# Reshaping a nanobody against a DUF1289 domain-containing protein

A phenylalanine on one of the target's helices is the landmark of this site, and all three CDR loops of the starting nanobody (VHH) gather around its ring. The target is a DUF1289 domain-containing protein from Gammaproteobacteria.

Target sequence: MKPNATTAMEQLIEEVRFTIPFELPVSDLCSGICNGCSKKLIDFLDIEIGDWEQRLQQGEKPGLGDIEKLAKTSRKIYRVLQKNKLV

Starting nanobody: EVQLQASGGGLVQAGGSLRLSCAASGRTDDIAVMAWFRQAPGKEREFVTAINWKNGRTSYTDSVKGRFTISRDNAKNTVYLEMNSLKPEDTAVYYCATLESDSDFYFRNEDNYNYWGQGTQVTVSS

The predicted pose of the binder on its target:
């Protein structure tokens, strides 16, 4: 079963919110060797997700390209966090 | 190399409650997500709920929100599914599954799950 575009974006946002540790304190992000890149990536994704959450709440309908772009960005950030053992 | 044992299914009248358990054993160090899926007769298996093993965050499919609660007991490597206000459409075999720390985080996609339990039958009569 394939959801409509709004549902698909909502599910993606939920998956990102479920997985990415947006609430990690700076001390955990910089333990040992500092992972400044990880903090920047997490902060960037937080802004992108929050923007889409607000746009969806306001009734904006995402396109399939919007979903693909956010999914690609989220996957890239997730892999960096995996490499740095933050997820 | 993870073994999953699901239990707690049964026959219950509509409006009733059940509690399912899924115990993990073997090499459990790399579990990232534990989830429940269900398959009704003649239908494809569908996502029900998941819990993030590291941070305890949960997710639910829309049809069970407010009625089902997933929880975990890390000391026992066990997740529970409390099912309340059961409806005949909840009738299915319920499977637990684990998603390990791998490259994908799409926990609603059953293809990403590495290990599966045998399932436990839940039957809700009207």
């Amino acid at each position: 079963m394939k959801p409509n575009a709004t549902t698909a974006m909502e599910q993606l946002i939920e998956e990102v919110r479920f997985t990415i540790p947006f609430e990690l304190p700076v001390s955990d992000l910089c333990s040992g060797i500092c992972n400044g890149c990880s903090k920047k990536l997490i902060d960037f994704l937080d802004i992108e997700i929050g923007d889409w959450e607000q746009r969806l709440q306001q009734g904006e309908k995402p396109g399939l390209g919007d979903i693909e772009k956010l999914a690609k960005t989220s996957r890239k950030i997730y892999r960096v966090l995996q490499k740095n053992k933050l997820v | 190399e993870v073994q999953l044992q699901a239990s707690g299914g049964g026959l219950v009248q509509a409006g009733g409650s059940l509690r399912l358990s899924c115990a993990a054993s073997g090499r459990t160090d790399d579990i990232a997500v534990m989830a429940w899926f269900r398959q009704a007769p003649g239908k494809e298996r569908e996502f029900v709920t998941a819990i993030n093993w590291k941070n305890g965050r949960t997710s639910y499919t829309d049809s069970v929100k407010g009625r089902f609660t997933i929880s975990r007991d890390n000391a026992k490597n066990t997740v529970y599914l409390e099912m309340n206000s059961l409806k005949p459409e909840d009738t299915a075999v319920y499977y637990c599954a684990t998603l390990e720390s791998d490259s994908d985080f799409y926990f609603r996609n059953e293809d990403n799950y590495n290990y599966w339990g045998q399932g436990t039958q839940v039957t809700v009569s009207s």

Every structure and effect described here is computed from models of the interface, not measured. Numbering runs sequentially along each chain, with no antibody scheme. The landmark is target Phe18. All replacements are in the binder, and each mutant is built on the running best and compared with it.

## 1. Lys54→Arg/Phe105→Met

Lys54 in CDR2 rests on target Val87 and hydrogen-bonds to its backbone. Phe105 in CDR3 packs against target Glu15, Val16, Thr19, Ser74, Arg75 and Tyr78.

The pair renders the binder neither more nor less potent in the prediction, so the starting design stays. Arg54 does what lysine did. Met105 gives up target Glu15 and Arg75, while binder Ser103 and Tyr106 gain hydrogen bonds involving the backbone, to target Gln82 and Ala71 respectively. Gains and losses may cancel.

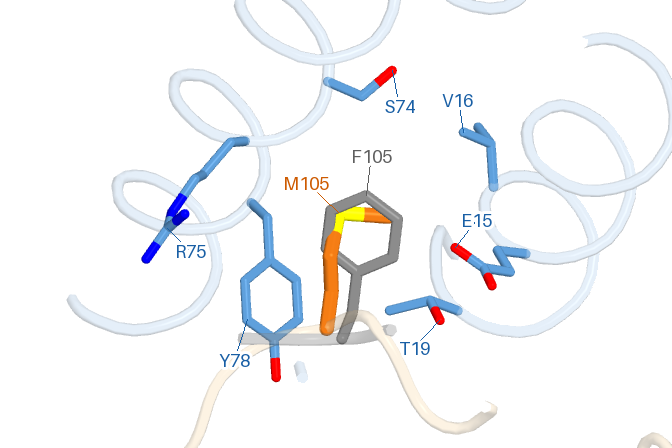
Phe105→Met near target Val16, Thr19, Ser74 and Tyr78, with the old side chain gray, the new one orange and target residues blue. In every panel, a dashed line is a polar contact in that particular model; the text goes by what most predictions agree on, which may be fewer bonds.

## 2. Arg57→Phe/Ser59→Gly/Ser101→Pro/Asp104→Glu

In CDR2, Arg57 hydrogen-bonds to the backbone of target Arg17 and Ile20, lies against Phe18 and forms a salt bridge with Glu23. Ser59 hydrogen-bonds to target Glu14 and touches Phe18. In CDR3, Ser101 grazes target Gln82, and Asp104 pairs with target Arg79.

This variant's predicted affinity is far lower than the running best's, and no reliable binding pose emerges. Phenylalanine and glycine cannot supply the old side-chain polar bonds, a plausible cause, though proline may also distort CDR3.

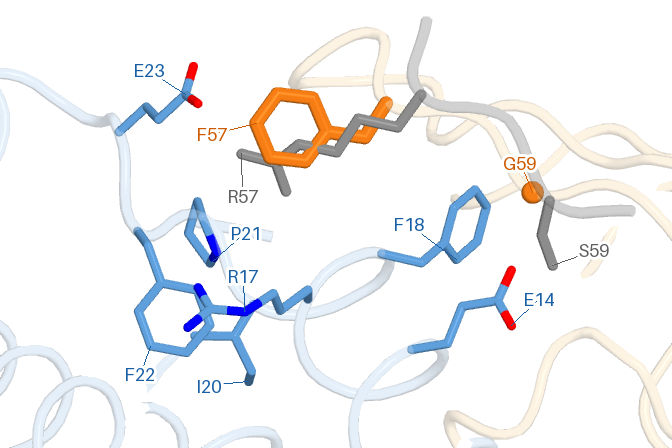
Arg57→Phe and Ser59→Gly with target Glu14, Arg17, Phe18, Ile20 and Glu23.

## 3. Ser103→Gly/Arg108→Met

Ser103 makes a backbone hydrogen bond to target Arg79, and Arg108 forms a salt bridge with target Glu14.

The prediction here is an improvement, and both replacements carry forward. Gly103 keeps its bond and adds one to target Gln82, while Met108 packs against target Gln11 and Glu14. Glycine may let the loop settle closer, and an exposed salt bridge can be worth less than snug packing, but the two effects cannot be separated.

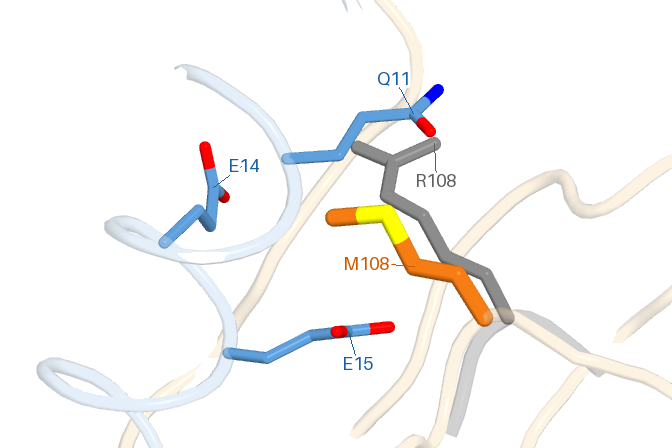
Arg108→Met beside target Gln11, Glu14 and Glu15.

## 4. Phe105→Tyr

In the running best, Phe105 sits among target Leu12, Glu15, Thr19, Ser74, Arg75 and Tyr78.

Incorporating tyrosine is expected to reduce affinity, so it is dropped. The ring loses target Leu12 and Glu15 and gains no hydrogen bond. The space between these helices probably accommodates the extra hydroxyl poorly.

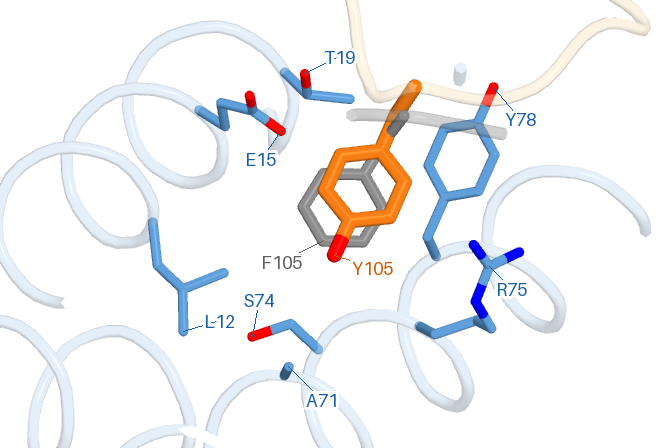
Phe105→Tyr among target Leu12, Glu15, Thr19, Ser74, Arg75 and Tyr78.

## 5. Val33→Phe/Ser59→Val/Asp102→Tyr

Val33 in CDR1 packs against target Phe18. Ser59 touches that ring too and hydrogen-bonds to target Glu14, while Asp102 only brushes target Arg79 and Gln82.

With these replacements, the binder is predicted to rank far below the running best, and the complex cannot be modelled with confidence. A bulky Phe33 may crowd target Phe18, and Val59 has no hydroxyl to offer target Glu14. Tyr102 could also contribute.

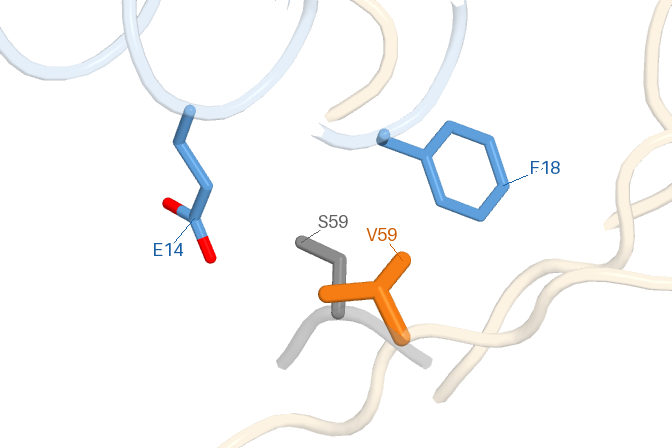
Ser59→Val next to target Glu14 and Phe18.

## 6. Asn52→Arg

Asn52 in CDR2 lies against target Phe18 and hydrogen-bonds to its backbone.

Arginine leaves the modelled binding potency about where it was and is not kept. It preserves both interactions and reaches target Thr19, while binder Phe105 loses touch with target Leu12. A longer hydrogen-bond donor appears able to do the same job.

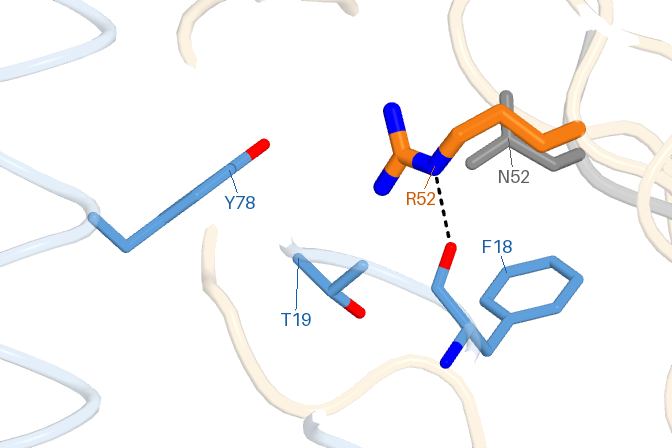
Asn52→Arg beside target Phe18, Thr19 and Tyr78.

## 7. Phe105→Met

Phe105 still contacts target Leu12, Glu15, Thr19, Ser74, Arg75 and Tyr78.

This variant's computed affinity is higher, and it becomes the running best. Met105 packs against target Val16, Thr19, Ser74 and Tyr78. A flexible nonpolar chain may fit between the helices better than a rigid ring, even with fewer partners. The same replacement was part of neutral mutant 1, so its benefit may depend on the surrounding sequence.

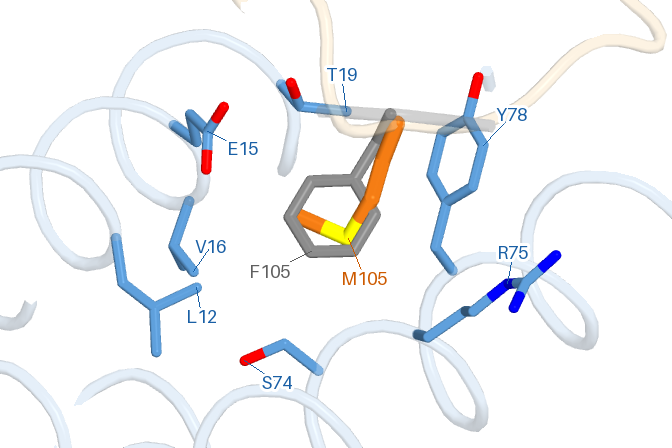
Phe105→Met among target Leu12, Val16, Thr19, Ser74 and Tyr78.

## 8. Ile51→Met/Thr58→Phe/Met105→Asn/Phe107→Leu

Ile51 and Thr58 make only glancing contact with target Phe18. Met105 sits against target Val16, Thr19, Ser74 and Tyr78, and Phe107 against target Glu15 and Phe18.

In sum, this is a large predicted setback, with no dependable pose. Asparagine puts a short polar group where a nonpolar chain fitted, and leucine removes an aromatic partner of target Phe18. Both are reasonable suspects, but neither is tested alone.

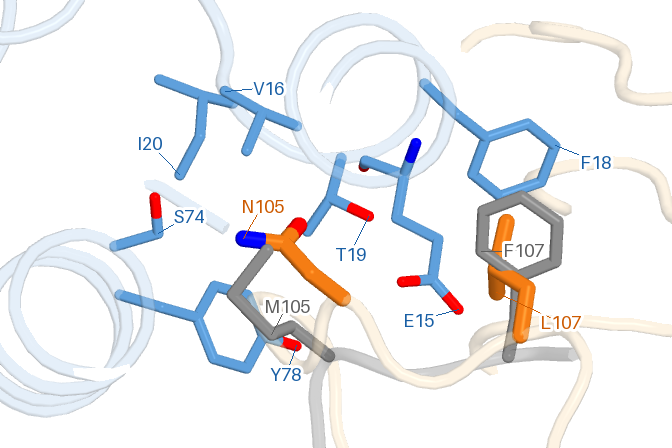
Met105→Asn and Phe107→Leu, laid onto the earlier design's pose, with target Glu15, Val16, Phe18, Thr19 and Tyr78.

## 9. Ala50→Pro/Arg57→Leu/Gly103→Leu/Tyr106→Leu

Ala50 touches target Phe18, and Arg57 engages target Arg17, Phe18, Ile20 and Glu23. Gly103 makes backbone hydrogen bonds to target Arg79 and Gln82. Tyr106 packs against target Glu15 and Arg75 and hydrogen-bonds to the backbone of Ala71.

Incorporating this set is predicted to reduce affinity sharply, and the binder's placement becomes uncertain. Possible causes include the lost charge at 57, the lost ring at 106, a less flexible loop at 103 and a proline disturbing the strand at 50.

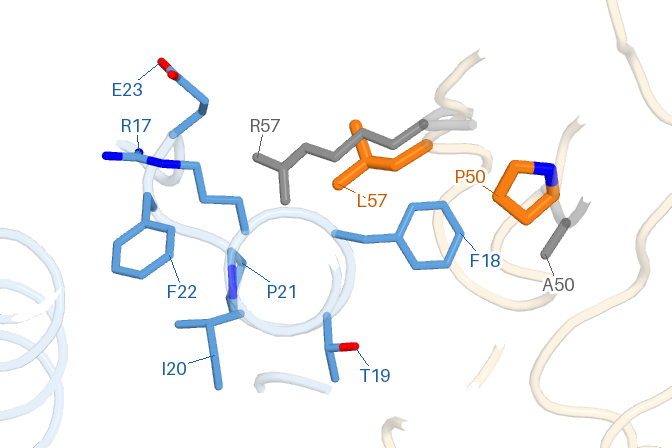
Arg57→Leu and Ala50→Pro near target Arg17, Phe18, Ile20 and Glu23.

## 10. Ser101→Glu/Tyr106→Ile

Ser101 now makes a backbone hydrogen bond to target Gln82. Tyr106 lies against target Glu15 and Arg75 and bonds to the Ala71 backbone.

With this pair, the binder likely ranks far below the running best, and the model finds no convincing pose. Branched isoleucine probably cannot cover the surface that a flat ring does, although the new charge at 101 may share the blame.

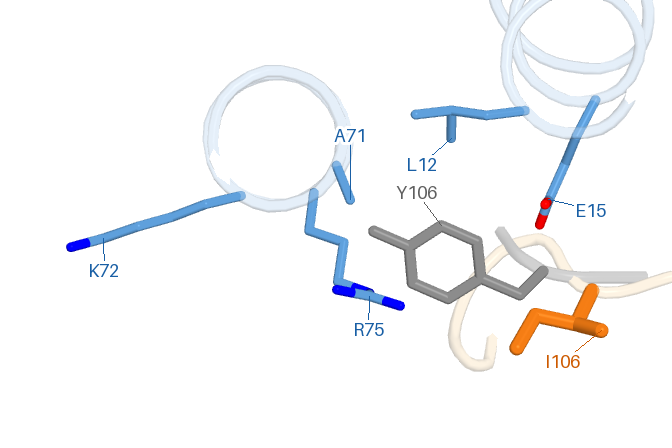
Tyr106→Ile near target Leu12, Glu15, Ala71 and Arg75.

## 11. Asp29→Ser/Arg57→Lys/Tyr106→Phe

Asp29 in CDR1 has no lasting target contact. Arg57 bonds to the backbone of target Arg17 and Ile20, touches Phe18 and pairs with Glu23. Tyr106 contacts target Glu15, Ala71 and Arg75.

These replacements render the binder more potent in the prediction, and all carry forward. Ser29 stays clear of the target, and Lys57 keeps arginine's interactions. Phe106 loses the hydrogen bond but packs against target Leu12, Glu15, Ala71 and Arg75, while binder Phe107 and Met108 gain backbone hydrogen bonds to target Glu15. Removing the hydroxyl may let CDR3 seat better, though no mutant isolates that effect.

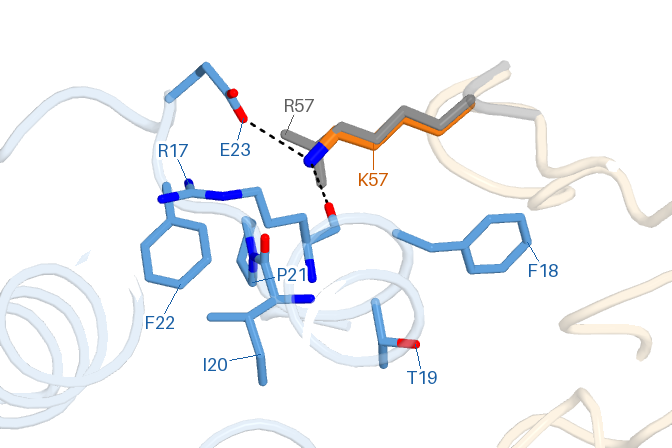
Arg57→Lys beside target Arg17, Phe18, Ile20 and Glu23.

## 12. Lys54→Arg/Glu110→Gln

Lys54 now simply rests on target Val87, and Glu110 has no persistent target contact.

This variant's modelled affinity is about the same as that of the running best, which stays. Arg54 also rests on target Val87 and Gln110 finds no partner, consistent with little changing at the interface.

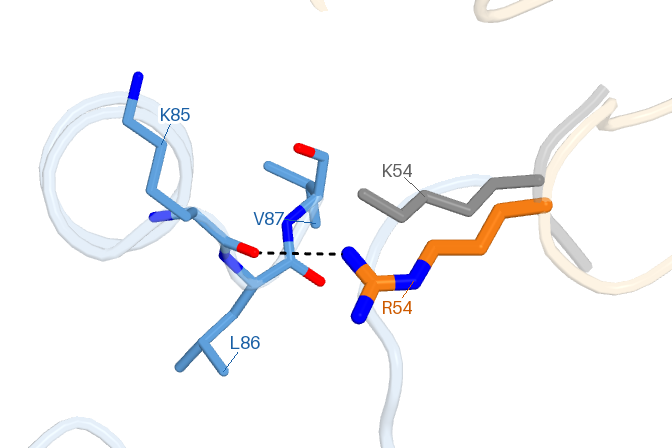
Lys54→Arg near target Lys85, Leu86 and Val87.

## 13. Lys54→Arg

Here the only residue replaced is Lys54, which touches target Val87.

The computed result is a neutral change, so lysine stays. Arg54 keeps the packing and adds a hydrogen bond to the backbone of target Val87. That residue ends the chain, where mobility and water exposure may make such a bond worth little.

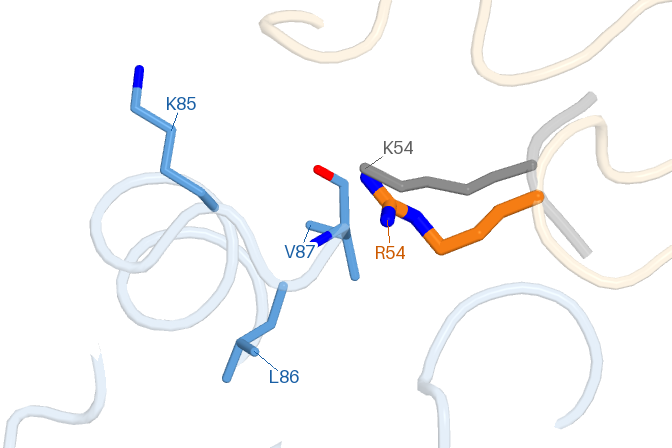
Lys54→Arg alone, with target Lys85, Leu86 and Val87.

## 14. Trp53→Met/Leu99→Ile/Glu100→Leu/Glu110→Gln

Trp53 is in CDR2 and the others are in CDR3. None is in steady contact with the target.

Incorporating them is predicted to boost affinity, and this becomes the running best. The new residues make no steady contact either, so contacts do not explain the gain. Loop shape or reduced negative charge might, but that is speculation.

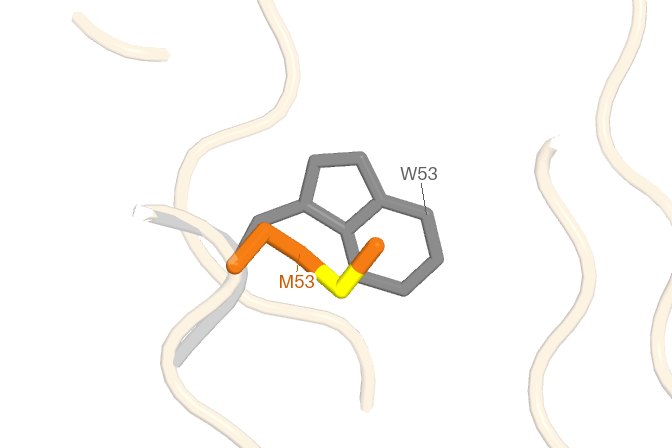
Trp53→Met, with no target residue close enough to be drawn.

## 15. Val33→Thr/Lys54→Arg/Met105→Pro/Asp111→Asn

Val33 touches target Phe18, Lys54 touches target Val87, and Asp111 has no regular partner. Met105 packs against target Val16, Thr19, Ser74 and Tyr78, now with a backbone hydrogen bond to Thr19.

With these replacements, the binder likely ranks below the running best and is set aside. Contacts at 33, 54 and 111 are unchanged, but Pro105 keeps only its packing on target Thr19 and Tyr78. Binder Gly103 loses its bond to target Gln82, while Ser101 gains one to target Tyr78 and Phe106 reaches target Ser74. Proline, short and lacking a backbone NH, is the likeliest cause.

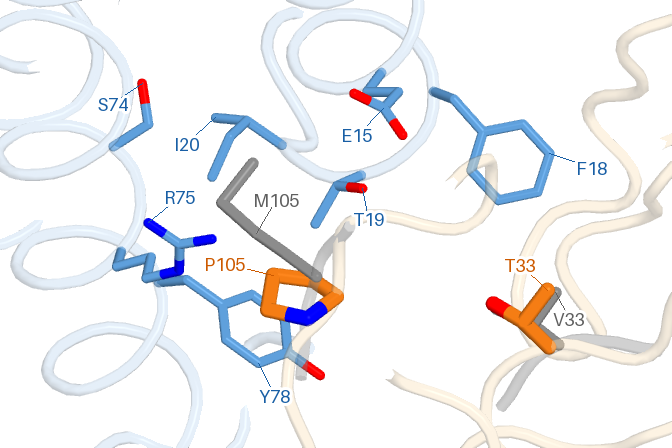
Met105→Pro and Val33→Thr with target Phe18, Thr19, Ser74 and Tyr78.

## 16. Lys54→Arg/Met105→Phe/Phe107→Leu

Lys54 touches target Val87, and Met105 lies between the helices, bonded to target Thr19. Phe107 packs against target Glu15 and Phe18 and makes a backbone hydrogen bond to Glu15.

This combination renders the binder far less potent in the model. Arg54 keeps its contact. Phe105 adds target Glu15 and Ile20 to its neighbours, but the backbone bonds from both 105 and 107 disappear, and binder Met108 leaves target Glu14. Since Lys54→Arg was neutral alone, the CDR3 replacements probably unseat the loop.

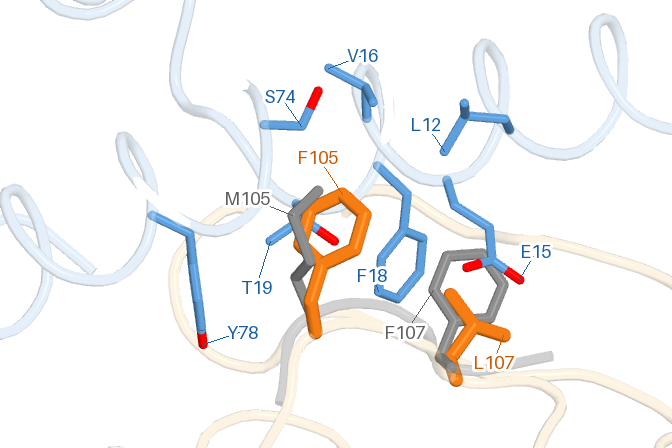
Met105→Phe and Phe107→Leu among target Glu15, Val16, Phe18, Thr19 and Tyr78.

## 17. Asn52→Tyr/Ser59→Ala/Phe106→Asn

Asn52 hydrogen-bonds to the backbone of target Phe18 and Ser59 to target Glu14, and both touch Phe18. Phe106 covers target Leu12, Glu15, Ala71 and Arg75.

Predicted affinity is far lower than the running best's, with no trustworthy pose to inspect. Tyr52 may be too bulky, Ala59 lacks the hydroxyl, and Asn106 offers little nonpolar surface. Any of these could be responsible.

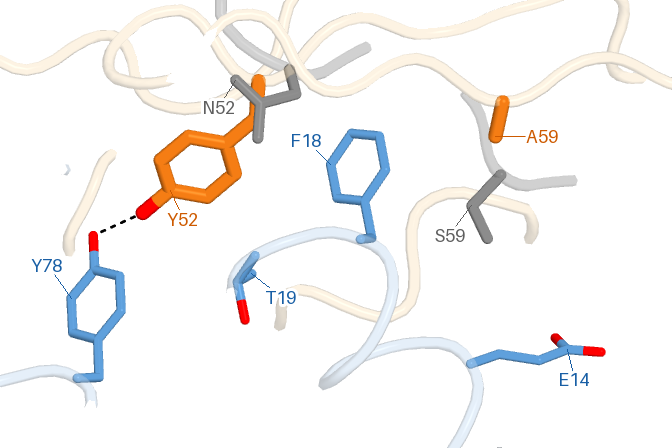
Asn52→Tyr and Ser59→Ala near target Glu14, Phe18, Thr19 and Tyr78.

## 18. Asn52→Ser/Ser59→Leu/Ser101→Gly/Phe106→Gly

Asn52 and Ser59 hydrogen-bond to target Phe18 and Glu14 respectively. Ser101 bonds to target Gln82, and Phe106 packs against target Leu12, Glu15, Ala71 and Arg75.

Overall, the prediction is a large setback. Ser52 and Leu59 still pack but lose their hydrogen bonds, Gly101 keeps its bond, and Gly106 hardly reaches target Glu15. Binder Asp104 loses a salt bridge to target Arg75, Met105 loses its bond to target Thr19, and Phe107 shifts from target Glu15 to Thr19. Target Glu14 gains a salt bridge with binder Lys65 but also the like charge of binder Asp62 nearby. Losing the ring and polar anchors together seems to shift the whole interface.

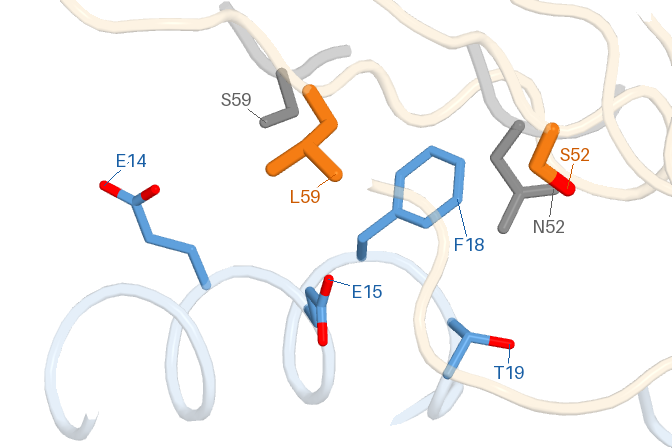
Ser59→Leu and Asn52→Ser beside target Glu14, Glu15, Phe18 and Thr19.

## 19. Ala50→Val/Lys57→His/Ser59→Arg

Ala50, Lys57 and Ser59 all touch target Phe18. Lys57 also bonds to the backbone of target Arg17 and pairs with Glu23, and Ser59 hydrogen-bonds to target Glu14.

Incorporating these replacements is expected to reduce affinity, so the running best stands. Val50 still touches target Phe18, but His57 only skims Phe18 and Glu23, and Arg59 packs against Glu14 and Phe18 without a polar bond. Binder Asn52 loses its hydrogen bond and Lys54 leaves target Val87. Histidine is probably too short and too weakly charged to replace lysine, and the larger neighbours may displace CDR2.

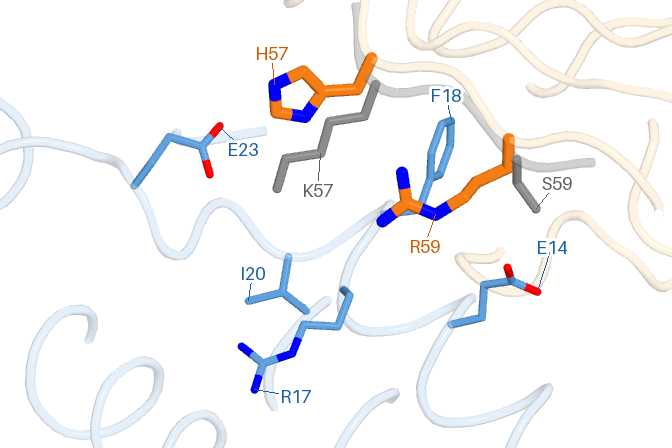
Ser59→Arg and Lys57→His with target Glu14, Arg17, Phe18 and Glu23.

## The overall best

The best design is mutant 14, which accumulates the replacements from mutants 3, 7, 11 and 14. It is predicted to bind far better than the start, with a confidently modelled interface.

Final sequence: EVQLQASGGGLVQAGGSLRLSCAASGRTSDIAVMAWFRQAPGKEREFVTAINMKNGKTSYTDSVKGRFTISRDNAKNTVYLEMNSLKPEDTAVYYCATILSDGDMFFMNQDNYNYWGQGTQVTVSS

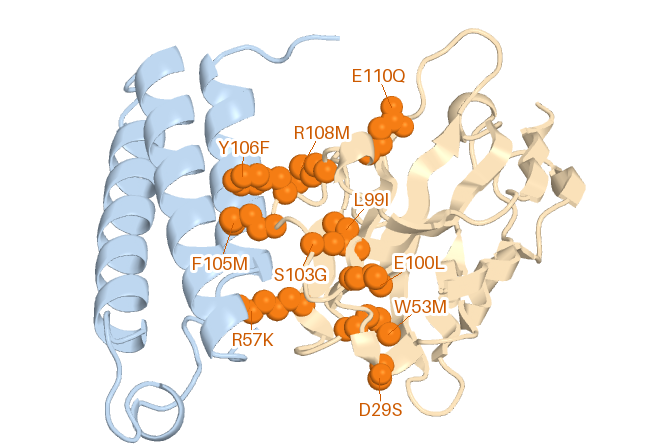
The final complex, with the target pale blue, the binder pale orange and side chains that differ from the start as orange spheres.

## What this target wants

The predictions favor surrounding target Phe18 with compact binder residues at 33 and 50 and an aromatic ring at 107. Around that core, they favor polar anchors: asparagine or arginine at 52 for the target's Phe18 backbone, lysine or arginine at 57 for its Glu23 and Arg17 backbone, and serine at 59 for its Glu14.

In CDR3, they favor methionine at 105 between the target's helices, phenylalanine at 106 over target Leu12 and Ala71, and methionine at 108 against target Gln11, Glu14 and Glu15. Binder Ser101 and Gly103 make backbone bonds to target Gln82, and Asp104 pairs with target Arg75. Position 54 accepts lysine or arginine equally.

The models argue against tyrosine, asparagine or proline at 105, losing the ring at 106 or 107, and removing the positive charge at 57 or the hydroxyl at 59. Of those warnings, only tyrosine at 105 was tested alone, and the rest are inferred from combined replacements.